# Side-chain replacements in a minibinder against a GatB/YqeY domain

The target was a GatB/YqeY domain-containing protein from Paenibacillaceae, and the sequence used may represent a single domain. The site was a mostly helical surface combining charged, polar and hydrophobic side chains.

Target sequence: MSIKQQLTEDMKTAMKAKDKVRLSIIRMIKNEIDKREIDTRKELTEAEAIEAVTSYKKVVSQQLEYAVTANEQERIDEFNYELQVVNQYLPKQLSEDEVRHIVQSLIDSNGFAGVKDKGALMKLLMPEVKGKADGKLVSDVVTELLG

Starting 94-residue minibinder: SERFRKRRRKLDYEFMLVKRELQRQAVEATYGGDYGSLDRMARALRRLGRIARELERVADNPAARRKVRRYRKDIARAERRYRRIRRRLERARR

The binder met the site mainly through helix 1, which ran from target Tyr66 at one end, past target Phe79 and Met28, to target Asp34 at the other. Each design was made from the incumbent, the best binder so far, and compared with it. All structures and effects on binding were computed, and none was tested experimentally.

## The contact face of helix 1 and the adjoining helix 3

The first design changed binder Met16, which lay against target Gln63 and Tyr66, to Leu. This binder was predicted to bind more weakly than the incumbent. Leu16 reached only Tyr66, and binder Arg20 lost its hydrogen bond to Gln63. The shorter, branched leucine probably could not span both target residues as methionine did.

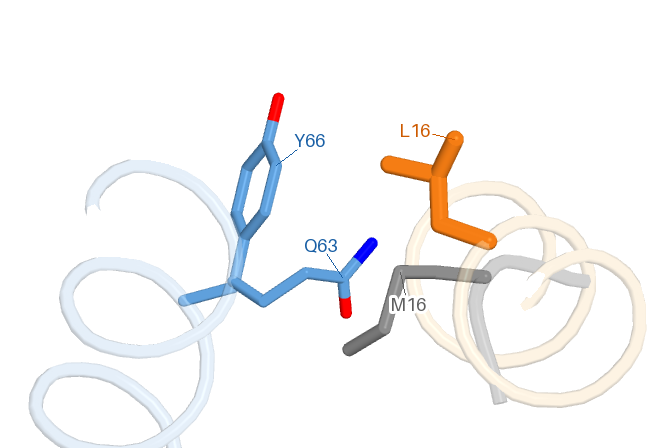
Binder Met16 to Leu near target Gln63 and Tyr66, with the old side chain gray, the new one orange and target residues blue. In every panel, a dashed line is a polar contact in that particular model; the discussion ignores those that don't recur across predictions.

Three binder replacements were then combined: Arg20 to Ala, Arg24 to Tyr and Arg81 to Ile. Arg20 had hydrogen-bonded to target Gln63, rested on Phe79 and formed a salt bridge with Glu82. Arg24 had contacted target Met28, and Arg81, in helix 3, had hydrogen-bonded to target Asn31. The variant was predicted to bind far worse, and no reliable binding arrangement emerged. Losing the varied interactions of Arg20 was a plausible cause, although its effect was not isolated.

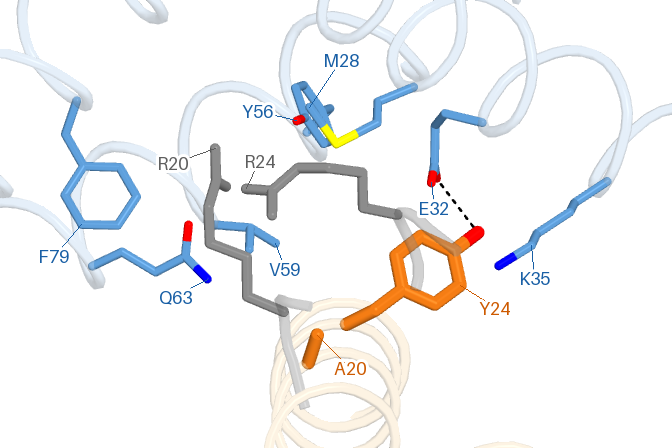
Binder Arg20 to Ala and Arg24 to Tyr, with target residues including Met28, Gln63 and Phe79.

Binder Val27, nestled among target Arg27, Met28 and Asn31, was changed to Ile. Introducing this replacement lowered the predicted affinity. Ile27 kept the same neighbors and binder Arg20 gained a hydrogen bond to target Tyr56, but binder Tyr31 lost its bond to target Asp34. The extra methyl group may have crowded a snug position.

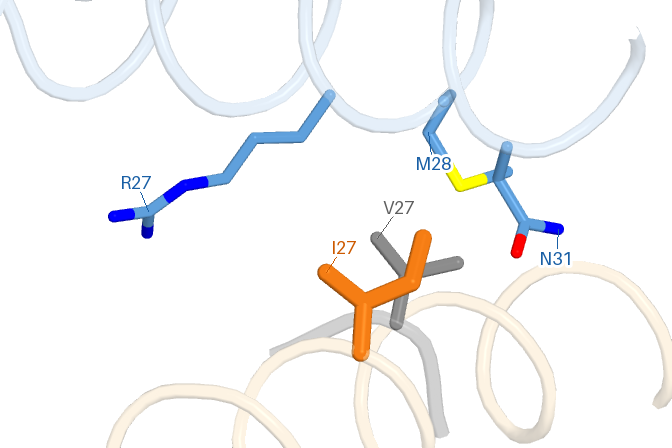
Binder Val27 to Ile, with target Arg27, Met28 and Asn31.

The next design changed binder Val27 to Ala, Glu28 to Leu and Arg81 to Asp. Besides the contacts of Val27 and Arg81, this involved a salt bridge from Glu28 to target Arg27. Predicted affinity was essentially unchanged. Ala27 retained target Arg27 and Met28 but not Asn31, and Leu28 only grazed Arg27. Meanwhile, Asp81 formed a salt bridge with target Lys35, binder Asp12 met target Tyr66, and binder Tyr31 lay against target Asn31 and hydrogen-bonded to its backbone. Gains may have offset losses, and the incumbent was retained.

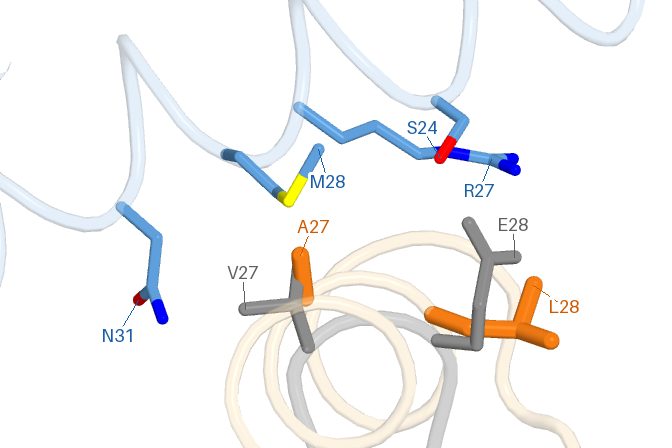
Binder Val27 to Ala and Glu28 to Leu, with target Ser24, Arg27, Met28 and Asn31.

Binder Arg81, the hydrogen-bond partner of target Asn31, was next changed to Pro alone. All told, the variant was predicted to bind more weakly. Pro81 made no lasting contact with the target. Proline lacks a backbone amide hydrogen, so disturbance of helix 3 may have mattered more than the lost bond.

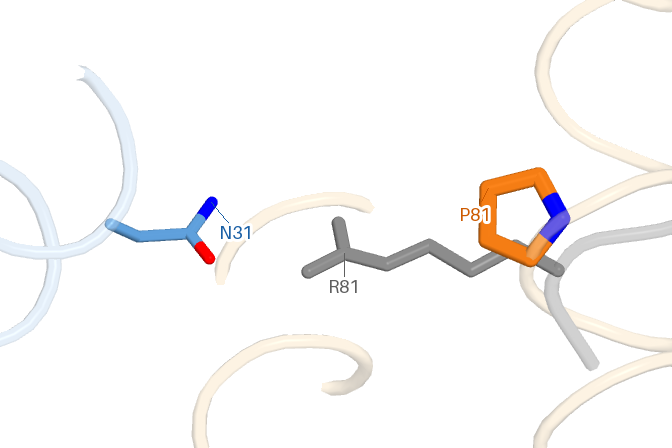
Binder Arg81 to Pro, with target Asn31.

Another design combined binder Leu17 to Tyr, Arg24 to Ile and Arg81 to Leu, at positions that had contacted target Arg75, Met28 and Asn31, respectively. This binder was predicted to bind more weakly than the incumbent. Tyr17 lay against target Arg75 and Phe79 and hydrogen-bonded to Glu78, Ile24 kept target Met28, and Leu81 had no steady partner. Binder Glu14, Arg20 and Glu28 gained polar links to target Arg75, Tyr56 and Ser24, respectively. However, binder Met16 and Arg20 both lost target Gln63, which may have outweighed these additions. No single replacement could be blamed.

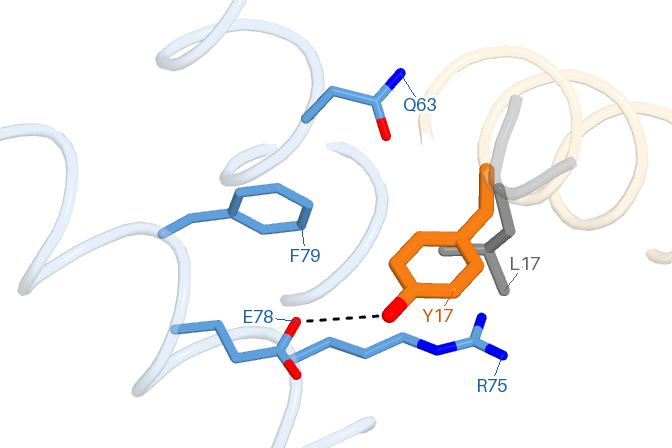
Binder Leu17 to Tyr, with target Gln63, Arg75, Glu78 and Phe79.

## The two ends of the contact face

Binder Tyr31, which rested on target Arg27 and hydrogen-bonded to Asp34, was changed to Asn. The variant was predicted to bind worse. The asparagine still touched Arg27 but no longer bonded to Asp34. Farther along, binder Met16 lost target Gln63 and Tyr66, and binder Arg20 exchanged its bond to Gln63 for one to target Tyr56. The long aromatic side chain may therefore have helped seat the whole helix.

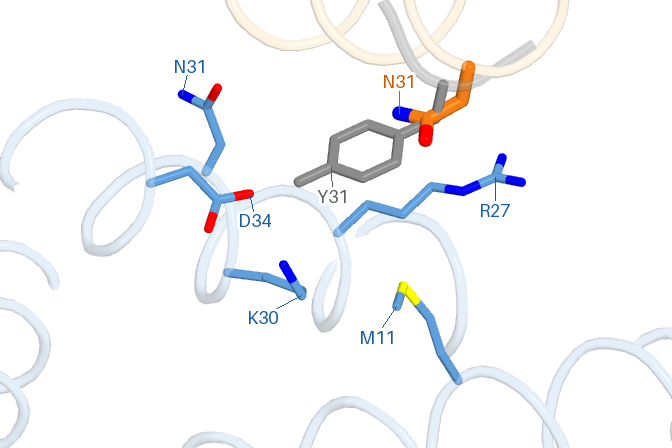
Binder Tyr31 to Asn, with target residues including Arg27, Asn31 and Asp34.

At the opposite end, binder Met16 to Asn and Leu17 to Gln were combined with Leu22 to Phe. Met16 had covered target Gln63 and Tyr66, Leu17 had contacted target Arg75, and Leu22 had no steady partner. Introducing these replacements lowered the predicted affinity. Asn16 kept only Tyr66, Gln17 merely brushed Gln63 and Arg75, and Phe22 remained out of contact. Binder Arg20 again lost its bond to Gln63. Polar amides probably suited this patch less well than hydrophobic side chains, although the replacements were not separated.

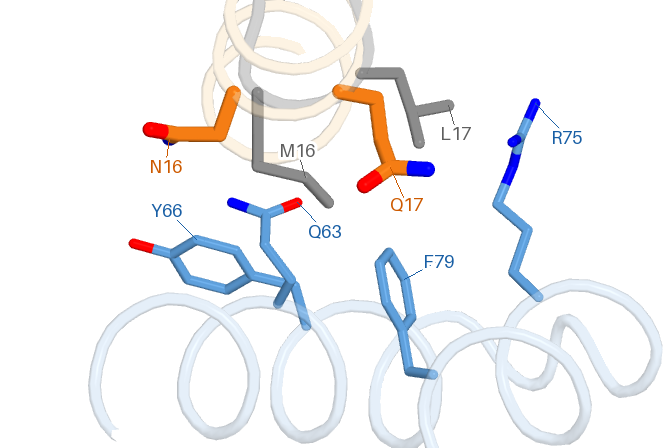
Binder Met16 to Asn and Leu17 to Gln, with target Gln63, Tyr66, Arg75 and Phe79.

## Around target Met28 and Arg27

Binder Gln23, which only skimmed target Met28, was changed to His. Predicted affinity improved, and this design became the incumbent. His23 settled against Met28, and binder Tyr31 gained contact with target Asn31, while binder Arg81 lost its hydrogen bond to that residue. The flat imidazole ring may have offered methionine a better surface than the flexible glutamine had.

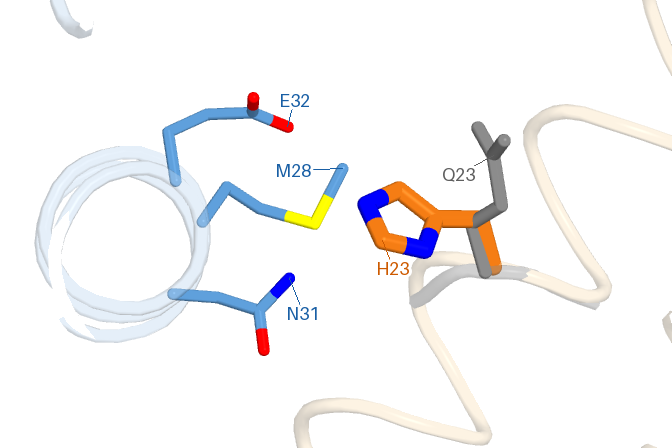
Binder Gln23 to His, with target Met28, Asn31 and Glu32.

The following design changed binder Arg20 to Gln, Glu28 to Asn and Tyr31 to Asn. In the incumbent, Arg20 engaged target Gln63, Phe79 and Glu82, Glu28 bonded to target Ser24 and Arg27, and Tyr31 contacted target Arg27, Asn31 and Asp34. All told, the variant was predicted to bind more weakly.

The binder shifted on the target. Gln20 now lay against target Met28, Tyr56 and Val59, both new asparagines hydrogen-bonded to target Ser24, and the one at position 31 also bonded to target Arg27. Binder Leu17 met target Gln62 and Tyr66, and binder His23 bonded to target Asn31, but binder Tyr13 lost target Ala67, Ala70 and Glu72. Shorter, neutral side chains could not supply the two salt bridges, which may have helped hold the original position.

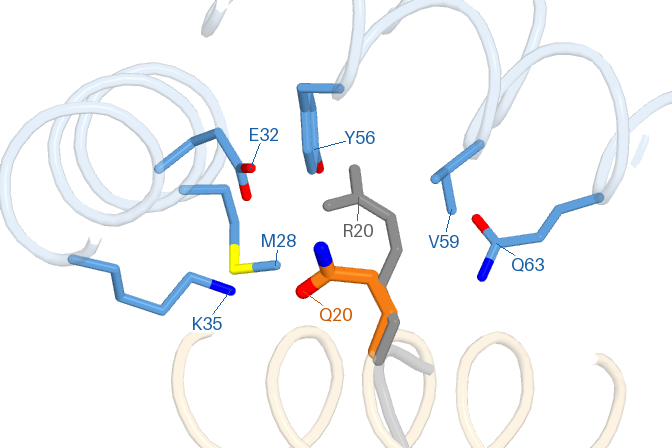
Binder Arg20 to Gln, with the old binder laid onto the new pose and target residues including Met28, Tyr56, Val59 and Gln63.

Binder Leu22 to Ala, Arg24 to Ile and Ile85 to Val were then introduced together. Of the old residues, only Arg24 had a steady contact, with target Met28. This binder was predicted to bind more strongly than the incumbent and replaced it. Ile24 lay against Met28, while Ala22 and Val85 stayed clear of the target. Binder Arg20 gained a salt bridge with target Glu78, and binder His23 lost its contact with Met28. Isoleucine is a natural hydrophobic partner for methionine, but it had also appeared in an earlier design predicted to bind worse, so the gain could be assigned only to the combination.

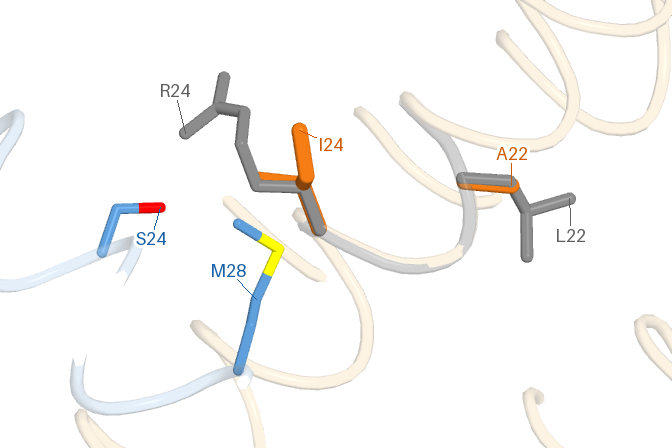
Binder Arg24 to Ile and Leu22 to Ala, with target Ser24 and Met28.

## The rim of the interface and the surrounding helices

Binder Arg7, early in helix 1 and without a steady target contact, was changed to Glu. The variant was predicted to bind about as well and was not carried forward. Glu7 also made no contact, and binder Arg20 lost its salt bridge with target Glu78, suggesting that this bridge contributed little.

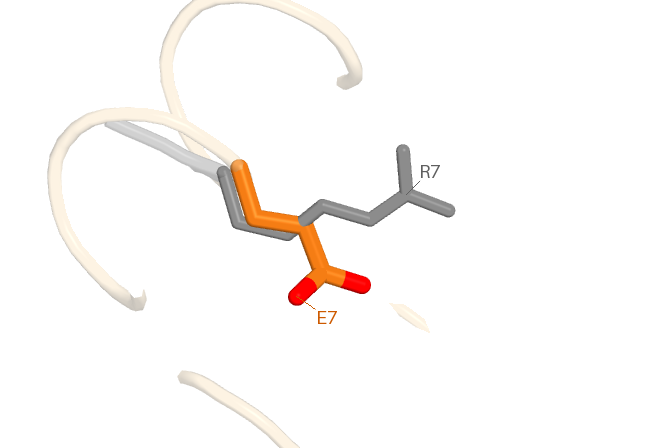
Binder Arg7 to Glu, with no target residue close enough to be drawn.

In helix 2, binder Ile51, which had no lasting target partner, was changed to Leu. Introducing this replacement kept the predicted affinity about level, and the incumbent stood. Leu51 remained away from the target, while binder Arg81 regained its hydrogen bond to target Asn31 without evident benefit.

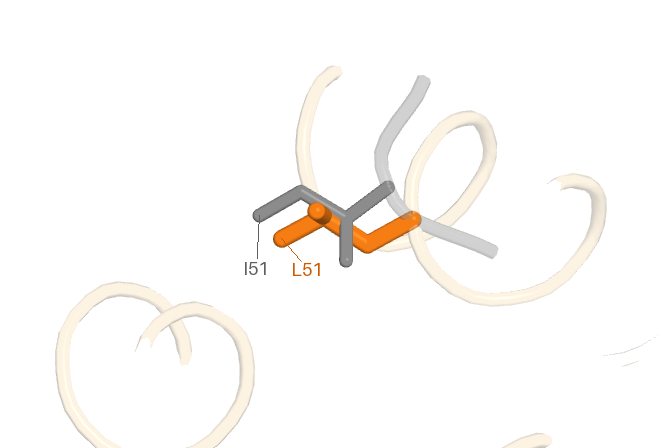
Binder Ile51 to Leu, with no target residue close enough to be drawn.

Binder Lys19, in helix 1 but not engaged with the target, was changed to Gly. Predicted affinity was about the same, and the replacement was not kept. Gly19 made no contact, binder His23 returned to target Met28, and binder Arg20 lost target Glu78. Glycine tends to destabilize helices, but no penalty was apparent here.

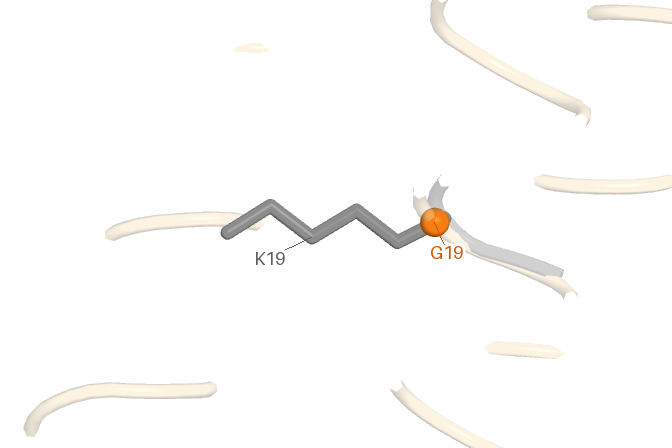
Binder Lys19 to Gly, with no target residue close enough to be drawn.

Binder Glu28 to Tyr, Tyr31 to His and Arg81 to Gln were combined next. Glu28 had bonded to target Ser24 and Arg27, Tyr31 had contacted target Arg27, Asn31 and Asp34, and Arg81 had only brushed target Asn31. All told, the variant was predicted to bind far more weakly, and it could not be placed reliably on the target. Exchanging the acid for a bulky ring while shortening position 31 may have undone both attachments at this end, although the individual effects were unresolved.

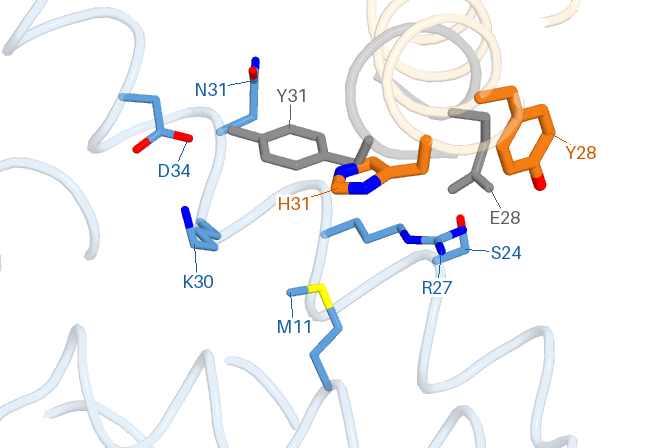
Binder Tyr31 to His and Glu28 to Tyr, with target residues including Ser24, Arg27, Asn31 and Asp34.

A further design changed binder Phe4 to Asn in helix 1, Tyr35 to Trp in helix 2 and the terminal Arg94 to Gln. None of the old residues had a steady target contact. This binder was predicted to bind about as strongly as the incumbent, which was retained. The new residues also lay outside the interface, probably explaining the tolerance.

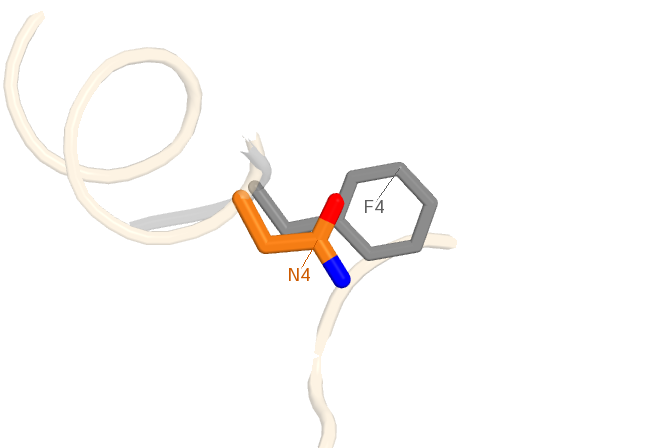
Binder Phe4 to Asn, with no target residue close enough to be drawn.

Binder Arg70, in helix 3 and with no persistent target partner, was changed to Glu. The variant was predicted to bind about as well and was not adopted. Glu70 likewise made no contact, so the reversed charge was probably too remote to matter.

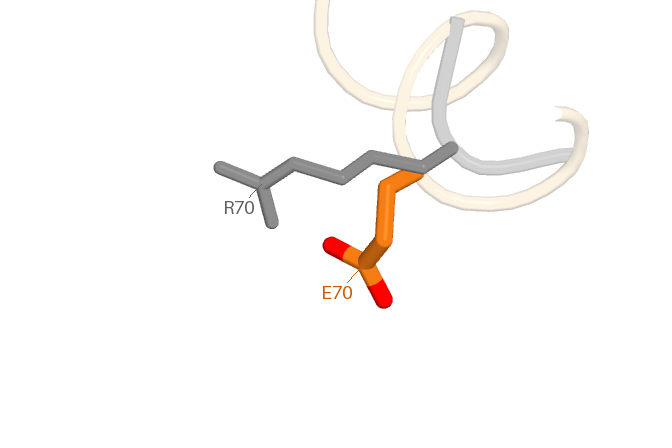
Binder Arg70 to Glu, with no target residue close enough to be drawn.

## The final interface

The best design carried binder Leu22 to Ala, Gln23 to His, Arg24 to Ile and Ile85 to Val. It was predicted to bind far better than the starting design, and its interface was modeled with confidence.

Final sequence: SERFRKRRRKLDYEFMLVKREAHIQAVEATYGGDYGSLDRMARALRRLGRIARELERVADNPAARRKVRRYRKDIARAERRYRRVRRRLERARR

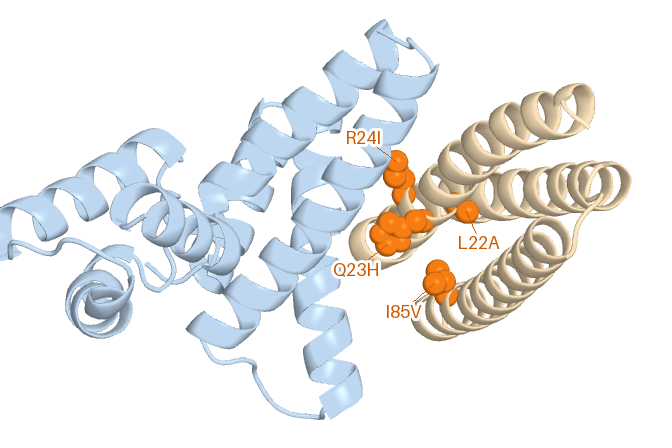
The final complex, with the target pale blue, the binder pale orange and side chains that differ from the start shown as orange spheres.

The predictions favored one continuous face of binder helix 1. At one end, aromatic Tyr13, which was never replaced, covered target Tyr66, Ala67, Ala70 and Glu72. Beside it, long, flexible Met16 spanned target Gln63 and Tyr66, and hydrophobic Leu17 met target Arg75. Centrally, binder Arg20 supplied the reach and positive charge to engage target Gln63, Glu78, Phe79 and Glu82.

Around target Met28, the favored binder had hydrophobic Ile24, compact Val27 and a histidine at position 23, although the histidine's direct contact came and went. At the far end, acidic binder Glu28 paired with target Ser24 and Arg27, though its loss was tolerated in one combination, and binder Tyr31 lay on target Arg27 and Asn31 while reaching Asp34.

The predictions disfavored shorter side chains at binder positions 16 and 31, a larger one at 27, proline at 81 and combinations that removed Arg20. Every design that lost the bond from binder Arg20 to target Gln63 was predicted to bind worse, even when it gained contacts elsewhere.